# Antibody Fv design against a Micrococcales PepSY domain-containing protein

The target is a PepSY domain-containing protein from Micrococcales.

Target sequence: MSDLAEARAAKERLAAELGDRVGVIGVGLERVPDGYCVRVNVRDEATGEQVPATVDGVEVRVAVVGTIRIEG

Starting Fv, with heavy (HC) and light (LC) chains each numbered sequentially: VH: EVQLVQSGAEVKKPGSSVKVSCKASGGTLSSHPISWVRQAPGQGLEWMGGIIPRLGITNYAQKFQGRVTITADESTSTAYMELSSLRSEDTAVYYCARAEPYFFGADIWGQGTLVTVSS VL: NFMLTQPHSVSESPGKTVTISCTRSSGDDIDFDFYWYQQRPGSAPTTVIYRDDKRPSGVPDRFSGSIDSSSNSASLTISGLKTEDEADYYCQSLGSFPLYVVFGGGTKLTVL

A model of the two together, with the target as the first chain:
């Protein structure tokens, strides 16, 4: 179980670690029954495989979201 | 210091289109989402859509789907918003905003572009 | 998607403290960060709080942000109110789907 403060800190660390990595779309917190985990939305499964499963003991959940529109 | 400089005010007739530009000076747009937000007279901020230029991802608010096109030209560090089939209720100030990656809140706002739609 | 609800207006005297609330409606299971924007009459918005509780460079430390996860809300607190703080204030969060931004309705702050 991760409390809000721990999860917020882990989210910040993960966002910094990811940089501007291609295919990562969004980073937030997901409410789970006994606390929080970090949620990462990615455009494809290959990008999801590059995201760590934990950061500082906080669970990271990945979701492949949406159809990607190419604009430029 | 990065600034967003938008194109000048426009007066348009109903049924026409408008294309507003948003140029980053002193920096780049490629790694940052760009949002387009409008504000009708006396009203609040209304998100229209956005683009993540490096990823080629766009999304539009449902209200504007089919009428709005958002693009970016990385070589000129310029984003564009085009709104078609203009009506009088589209009279507003149109803002571009550079957003933080992954979190999508604005860190820099353009100065705004007034678009007036009248006969 | 969700809505962000703010009070329509608040007022307070110079030197006092005001808190502006922003409540996310029935939620997804994902909490994205809150941002706060100040808009003076006739001007573009400027960011005063990012990622819940952080101040951009140049924003006075009398501006602070907080969240309350149990009530699904964020707050902007302005202490030591000055007449220059009179403005509209908007909260903003990201929706649960990719690249979807939600703004609160805005709060007019009057400094009397």
């Amino acid at each position: 179980m991760s409390d809000l403060a721990e999860a917020r800190a882990a989210k910040e660390r993960l966002a910094a670690e990811l940089g501007d990595r291609v295919g990562v779309i969004g980073v937030g917190l997901e409410r789970v029954p006994d606390g929080y985990c970090v949620r990462v939305n990615v455009r494809d499964e290959a990008t999801g495989e590059q995201v760590p499963a934990t950061v500082d003991g906080v669970e990271v959940r990945v979701a492949v979201v949406g159809t990607i529109r190419i604009e430029g | 210091e990065v600034q967003l400089v938008q194109s000048g005010a426009e007066v348009k007739k109903p049924g026409s289109s408008v294309k507003v530009s948003c140029k980053a000076s002193g920096g780049t747009l490629s790694s940052h989402p760009i949002s387009w937000v409008r504000q009708a007279p006396g009203q609040g901020l209304e998100w229209m859509g956005g683009i993540i230029p490096r990823l080629g991802i766009t999304n539009y608010a449902q209200k504007f789907q089919g009428r709005v096109t958002i693009t970016a030209d990385e070589s000129t560090s310029t984003a564009y918003m085009e709104l078609s089939s203009l009506r009088s209720e589209d009279t507003a100030v149109y803002y571009c905003a550079r957003a933080e990656p992954y979190f999508f809140g604005a860190d820099i706002w353009g100065q705004g572009t007034l678009v007036t739609v009248s006969s | 998607n969700f809505m962000l609800t703010q009070p329509h207006s608040v007022s307070e005297s110079p030197g006092k403290t005001v808190t502006i609330s922003c409540t996310r409606s029935s939620g997804d299971d994902i909490d994205f960060d809150f941002y706060w924007y100040q808009q003076r009459p006739g001007s573009a918005p400027t960011t005063v709080i990012y990622r819940d509780d952080k101040r951009p460079s140049g924003v006075p430390d009398r501006f602070s942000g907080s969240i309350d996860s149990s009530s699904n809300s964020a707050s902007l607190t302005i202490s030591g109110l000055k007449t220059e703080d009179e403005a509209d204030y908007y909260c903003q969060s990201l929706g649960s789907f990719p690249l979807y931004v939600v703004f609160g309705g805005g709060t007019k702050l009057t400094v009397l």

All structures and outcomes here are computed predictions, and none has been confirmed by experiment.

## Round 1: HC Ile57→Val and LC Ile30→Leu

The predicted effect of HC Ile57→Val with LC Ile30→Leu is neutral for binding. In CDR-H2, Ile57 rests against target Ile25 and Ile68, while the shorter valine keeps only Ile68. In CDR-L1, Ile30 grazes target Leu29 and Glu30, whereas leucine settles against target Arg31. LC Arg51 also loses its packing against target Glu12. Gains and losses may cancel, and the starting design remains the reference.

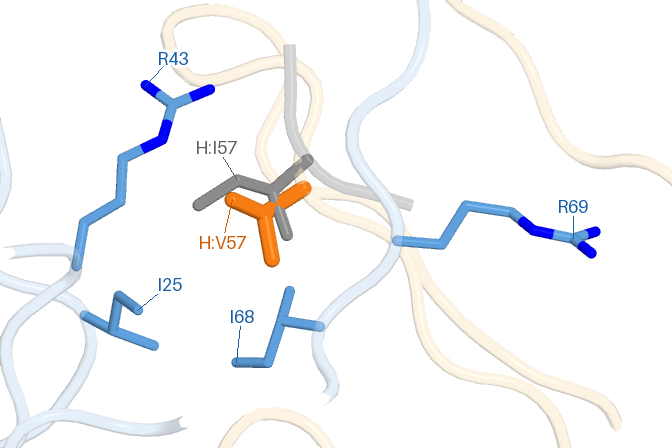
HC Ile57→Val near target Ile25, Arg43 and Ile68, with the old side chain gray, the new one orange and target residues blue. In every panel, a dashed line is a polar contact in that particular model; the text goes by what most predictions agree on, which may be fewer bonds.

## Round 2: LC Arg51→Tyr

Against the reference, LC Arg51→Tyr is predicted to lose heavily on binding. This CDR-L2 arginine lies against Glu12 on a target helix and forms a salt bridge with it. Tyrosine only brushes target Arg8 and Glu12. The likely cause is that a neutral ring cannot replace a positive charge facing a carboxylate. The change is dropped.

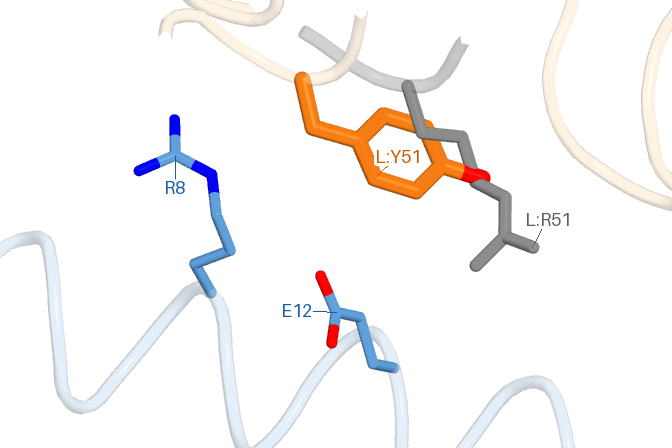
LC Arg51→Tyr beside target Arg8 and Glu12.

## Round 3: HC Tyr102→Phe and HC Phe104→His

Together, the CDR-H3 substitutions HC Tyr102→Phe and Phe104→His enhance predicted affinity for the target. Tyr102 sits among target Leu18, Gly19, Val24, Gly26 and Val27, pairing backbone to backbone with Val27. Phenylalanine keeps all of this and adds target Ala15, but gives up hydrogen bonds to the backbone of target Gly19 and Arg21.

At HC position 104, histidine trades packing against target Ile25 and Gly26 for a hydrogen bond to the Ile25 backbone. LC Ser69 also gains a backbone hydrogen bond to target Arg31. A nonpolar ring plausibly suits the hydrophobic pocket and a polar ring the strand backbone, though neither change can be credited alone. Both enter the new reference.

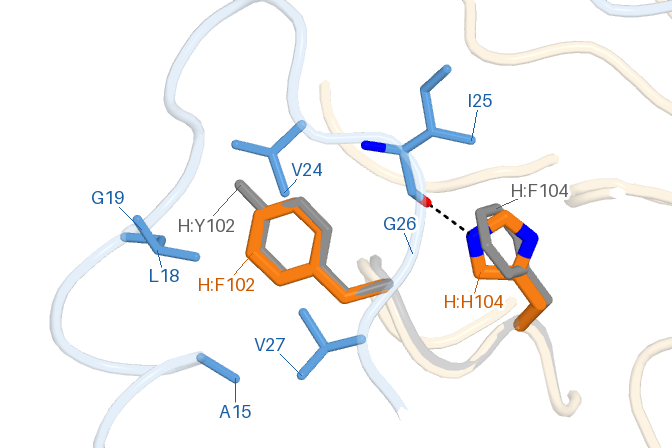
HC Tyr102→Phe and Phe104→His with target Ala15, Leu18, Gly19 and Val24 through Val27.

## Round 4: HC Arg54→Lys and HC Phe103→Val

Following HC Arg54→Lys and Phe103→Val, the modelled complex is far less stable. Arg54 in CDR-H2 forms a salt bridge with target Asp20. Lysine keeps the charge but hardly reaches target Asp20 and Val22. Phe103 in CDR-H3 lies against Lys11 and Ala15 of the target helix, while valine leaves them and only skims target Val27. Either loss could contribute, and neither change is kept.

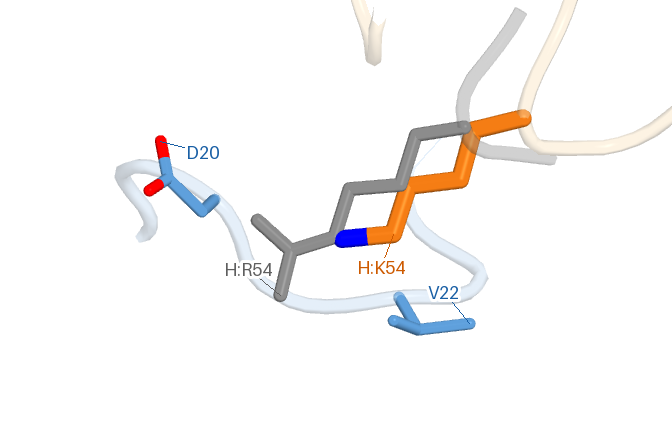
HC Arg54→Lys near target Asp20 and Val22.

## Round 5: HC Ile57→Ser and HC Phe103→Gln

With HC Ile57→Ser and Phe103→Gln in place, the Fv is expected to bind much more loosely. In the reference, HC Ile57 contacts target Ile25 and Arg43, and HC Phe103 covers target Lys11 and Ala15. The variant cannot be placed reliably on the target, so its contacts are unknown. Replacing two hydrophobic side chains with polar ones may remove too much packing. The reference stands.

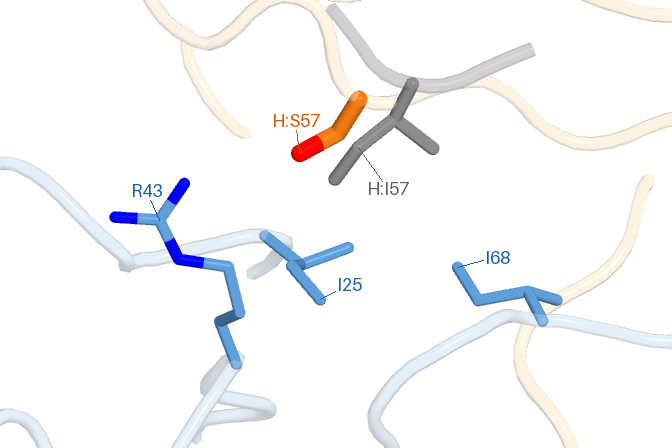
HC Ile57→Ser with target Ile25, Arg43 and Ile68.

## Round 6: HC Ile57→Phe and LC Ile30→Leu

The computed effect of HC Ile57→Phe with LC Ile30→Leu is neutral for binding. HC Phe57 keeps target Ile25 and exchanges Arg43 for Val65. LC Leu30 retains the isoleucine's contact with target Arg39 and adds Glu30, and HC Ile52 now meets target Ile25.

In return, the salt bridge from HC Arg54 to target Asp20 and the hydrogen bond from LC Ser69 to target Arg31 disappear. Extra packing may offset these polar losses. The pair is not carried forward.

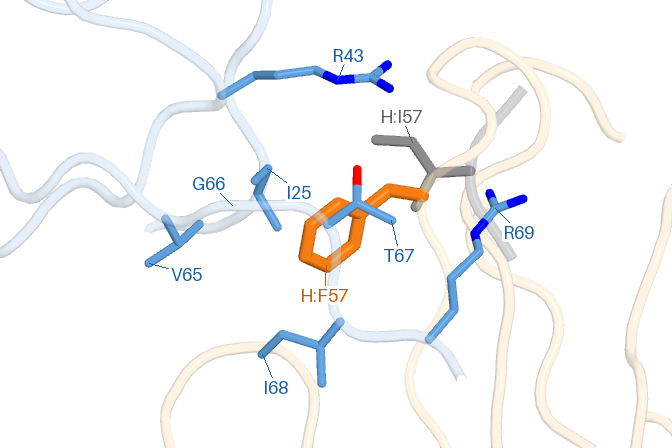
HC Ile57→Phe among target Ile25, Arg43, Val65 and Ile68.

## Round 7: HC Phe103→Leu

Compared with the reference, HC Phe103→Leu loses by a wide margin on predicted binding. Leucine still touches target Lys11 and Ala15, although HC Arg54 loses its salt bridge to target Asp20. That bridge also vanishes in round 6 at no net cost, so the contacts do not fully explain the drop. The broad, flat ring probably fits the helix surface in a way a branched side chain cannot. Phe103 stays.

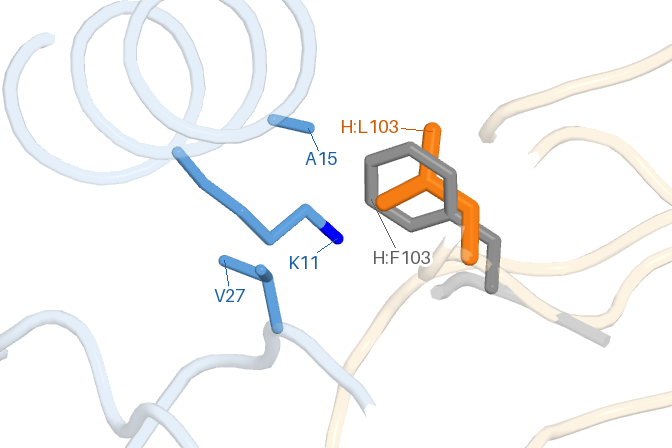
HC Phe103→Leu beside target Lys11, Ala15 and Val27.

## Round 8: LC Phe32→Asp and LC Asp52→Asn

The LC Phe32→Asp and Asp52→Asn substitutions reduce predicted affinity. In CDR-L1, Phe32 lies over target Gly28, whereas aspartate hydrogen bonds to the backbone of target Leu29. In CDR-L2, Asp52 forms a salt bridge with target Arg8, which neutral asparagine scarcely contacts. The Fv also shifts on the target. The cost could come from the lost ring, the lost charge or both, and the pair is discarded.

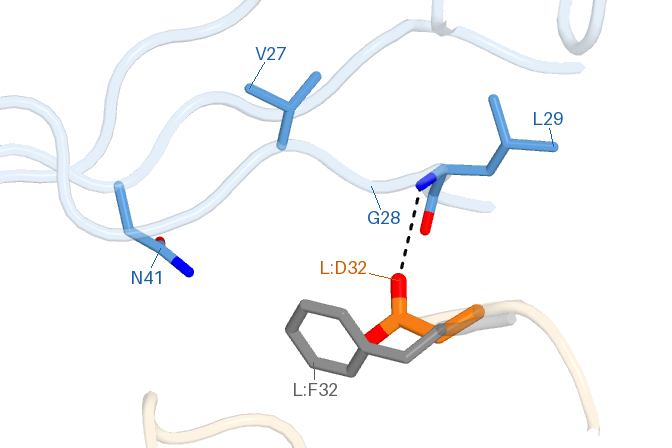
LC Phe32→Asp with target Val27, Gly28, Leu29 and Asn41.

## Round 9: LC Arg51→Asn

After LC Arg51→Asn, the complex is predicted to be much less stable. Asparagine preserves the backbone hydrogen bond to target Arg8 but loses the salt bridge to target Glu12. A new contact between HC Phe102 and target Asp20 does not compensate. Both tyrosine and asparagine fare badly here, which suggests that the site needs arginine's charge and reach. The reference keeps Arg51.

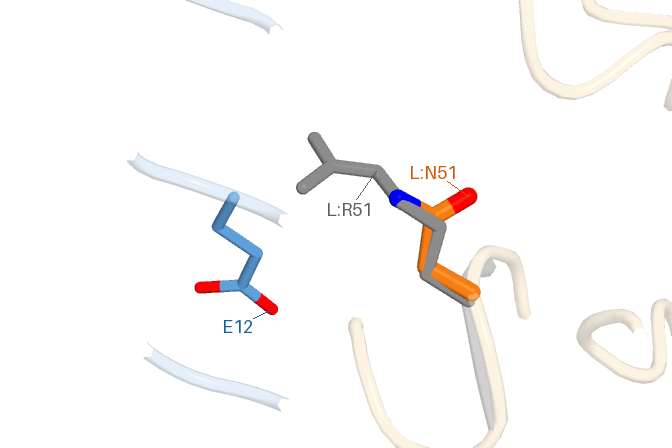
LC Arg51→Asn next to target Glu12.

## Round 10: HC His104→Leu and LC Ile30→Phe

Once it carries HC His104→Leu and LC Ile30→Phe, the Fv is expected to bind more loosely. HC Leu104 has no side-chain group to hydrogen bond with the target Ile25 backbone and finds no lasting contact. LC Phe30 leans on target Glu30 in place of Arg39, and the salt bridge from HC Arg54 to target Asp20 is lost. The missing hydrogen bond is one plausible cause, but this round cannot separate the changes. Neither is retained.

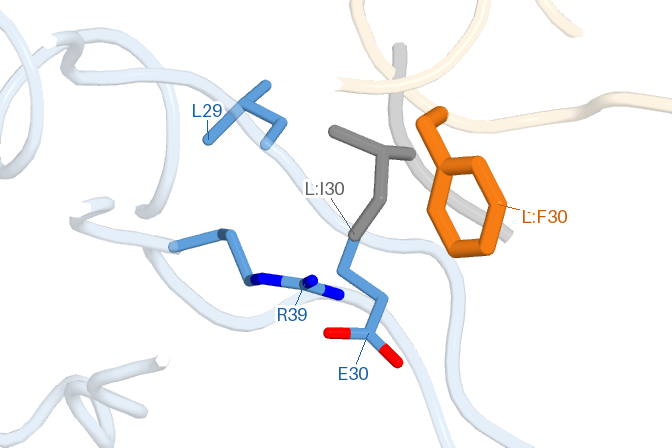
LC Ile30→Phe near target Leu29, Glu30 and Arg39.

## Round 11: HC Ile57→Phe

On its own, HC Ile57→Phe has a neutral predicted effect on binding. The ring maintains contact with target Ile25 and lets go of Arg43. Taken with rounds 1 and 6, this suggests that the position accepts hydrophobic side chains of several sizes without rewarding extra bulk. The reference keeps Ile57.

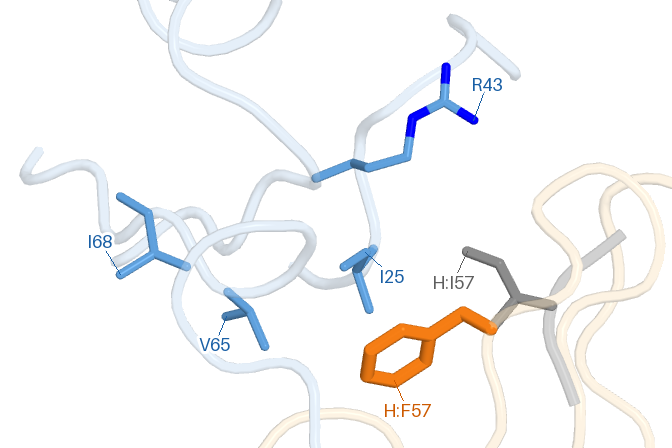
HC Ile57→Phe with target Ile25, Arg43, Val65 and Ile68.

## Round 12: HC His104→Val

Against the reference, HC His104→Val is predicted to lose on binding. The hydrogen bond to the target Ile25 backbone goes, and valine makes no consistent contact in its place, although HC Phe102 picks up target Asp20. This single change echoes the leucine of round 10 and supports the inference that a hydrogen-bonding ring suits this stretch of target backbone better than an aliphatic group. His104 stays.

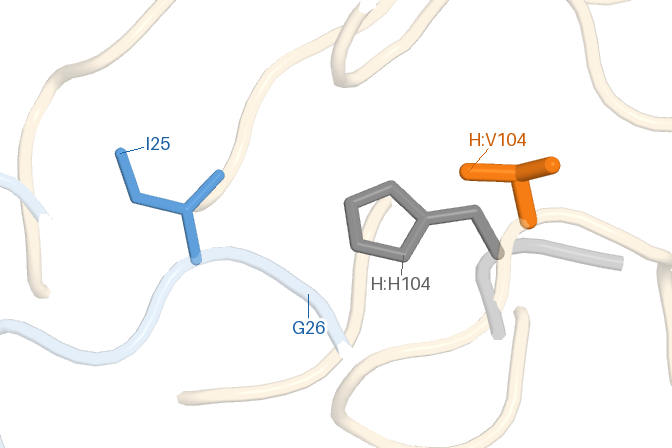
HC His104→Val beside target Ile25 and Gly26.

## Round 13: LC Asp31→Glu

The LC Asp31→Glu substitution enhances computed affinity for the target. Both CDR-L1 residues pair backbone to backbone with target Leu29 and form a salt bridge with target Arg31, but only aspartate also packs against that arginine. No new contact explains the gain. The extra methylene may let the salt bridge and the backbone pairing coexist with less strain. Glu31 joins the reference.

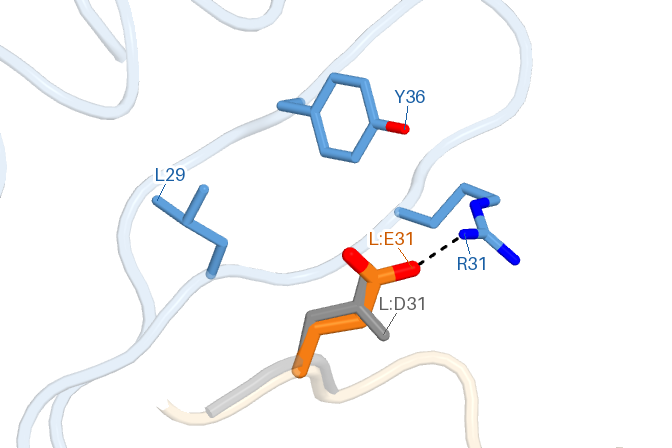
LC Asp31→Glu with target Leu29, Arg31 and Tyr36.

## Round 14: HC Thr58→Val

Following HC Thr58→Val, the modelled complex is about equally stable. This CDR-H2 threonine only grazes target Ile68. Valine, similar in shape but nonpolar, rests against target Ile70, while neighbouring HC Ile57 loses target Arg43. One contact appears to substitute for another, and the reference is unchanged.

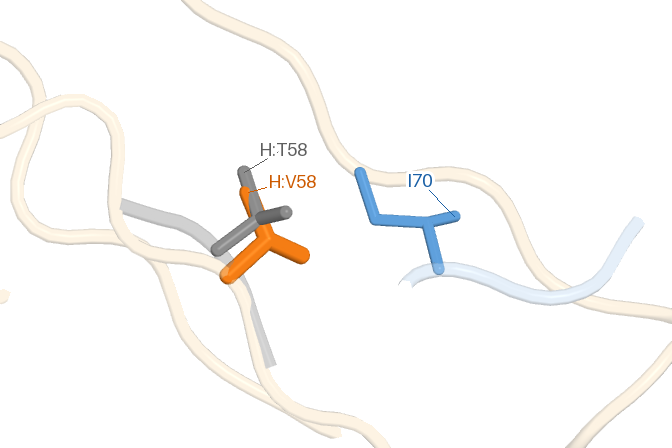
HC Thr58→Val next to target Ile70.

## Round 15: LC Phe97→Asp

With LC Phe97→Asp in place, the Fv is expected to bind about as before. Neither residue at this CDR-L3 position makes a persistent target contact, which probably explains why so large a chemical change matters so little. Elsewhere, HC Ile57 swaps target Ile25 for Ile68. The change is not carried forward.

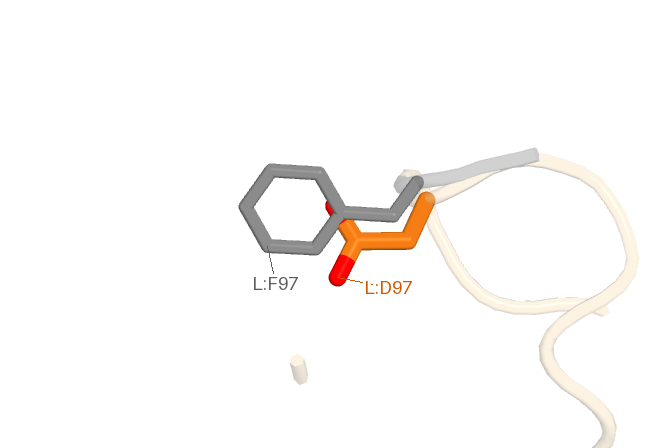
LC Phe97→Asp, with no target residue close enough to be drawn.

## Final design and what the target wants

The best design is the reference from round 13, carrying HC Tyr102→Phe, HC Phe104→His and LC Asp31→Glu. It is predicted to bind better than the starting Fv, and its interface is modelled with moderate confidence.

Final sequence: VH: EVQLVQSGAEVKKPGSSVKVSCKASGGTLSSHPISWVRQAPGQGLEWMGGIIPRLGITNYAQKFQGRVTITADESTSTAYMELSSLRSEDTAVYYCARAEPFFHGADIWGQGTLVTVSS VL: NFMLTQPHSVSESPGKTVTISCTRSSGDDIEFDFYWYQQRPGSAPTTVIYRDDKRPSGVPDRFSGSIDSSSNSASLTISGLKTEDEADYYCQSLGSFPLYVVFGGGTKLTVL

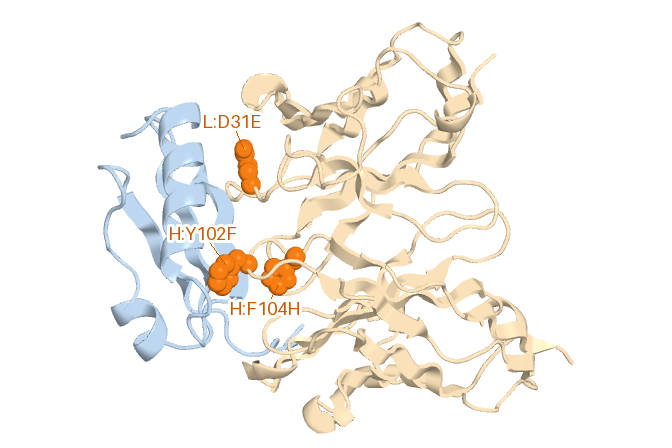
The whole final complex, with the target pale blue, the Fv pale orange and side chains that differ from the start as orange spheres.

The predictions favor three rings in CDR-H3. HC Phe102 fills the hydrophobic pocket formed by target Ala15, Leu18, Val24 and Val27, although its advantage over tyrosine is never tested alone. HC Phe103 covers target Lys11 and Ala15, where even leucine is far worse. HC His104 hydrogen bonds to the target Ile25 backbone, a role that aliphatic side chains do not fill.

In the light chain, the predictions favor complementary charges. The clearest case is LC Arg51 opposite target Glu12. At LC position 31, glutamate is preferred to aspartate opposite target Arg31. LC Asp52 facing target Arg8, LC Phe32 over target Gly28 and HC Arg54 facing target Asp20 are reasonable to keep, though each is changed only as part of a pair.

HC positions 57 and 58 and LC positions 30 and 97 tolerate some substitutions without predicted gain. The changes to avoid are those that neutralize LC Arg51, remove the ring of HC Phe103 or make HC His104 aliphatic.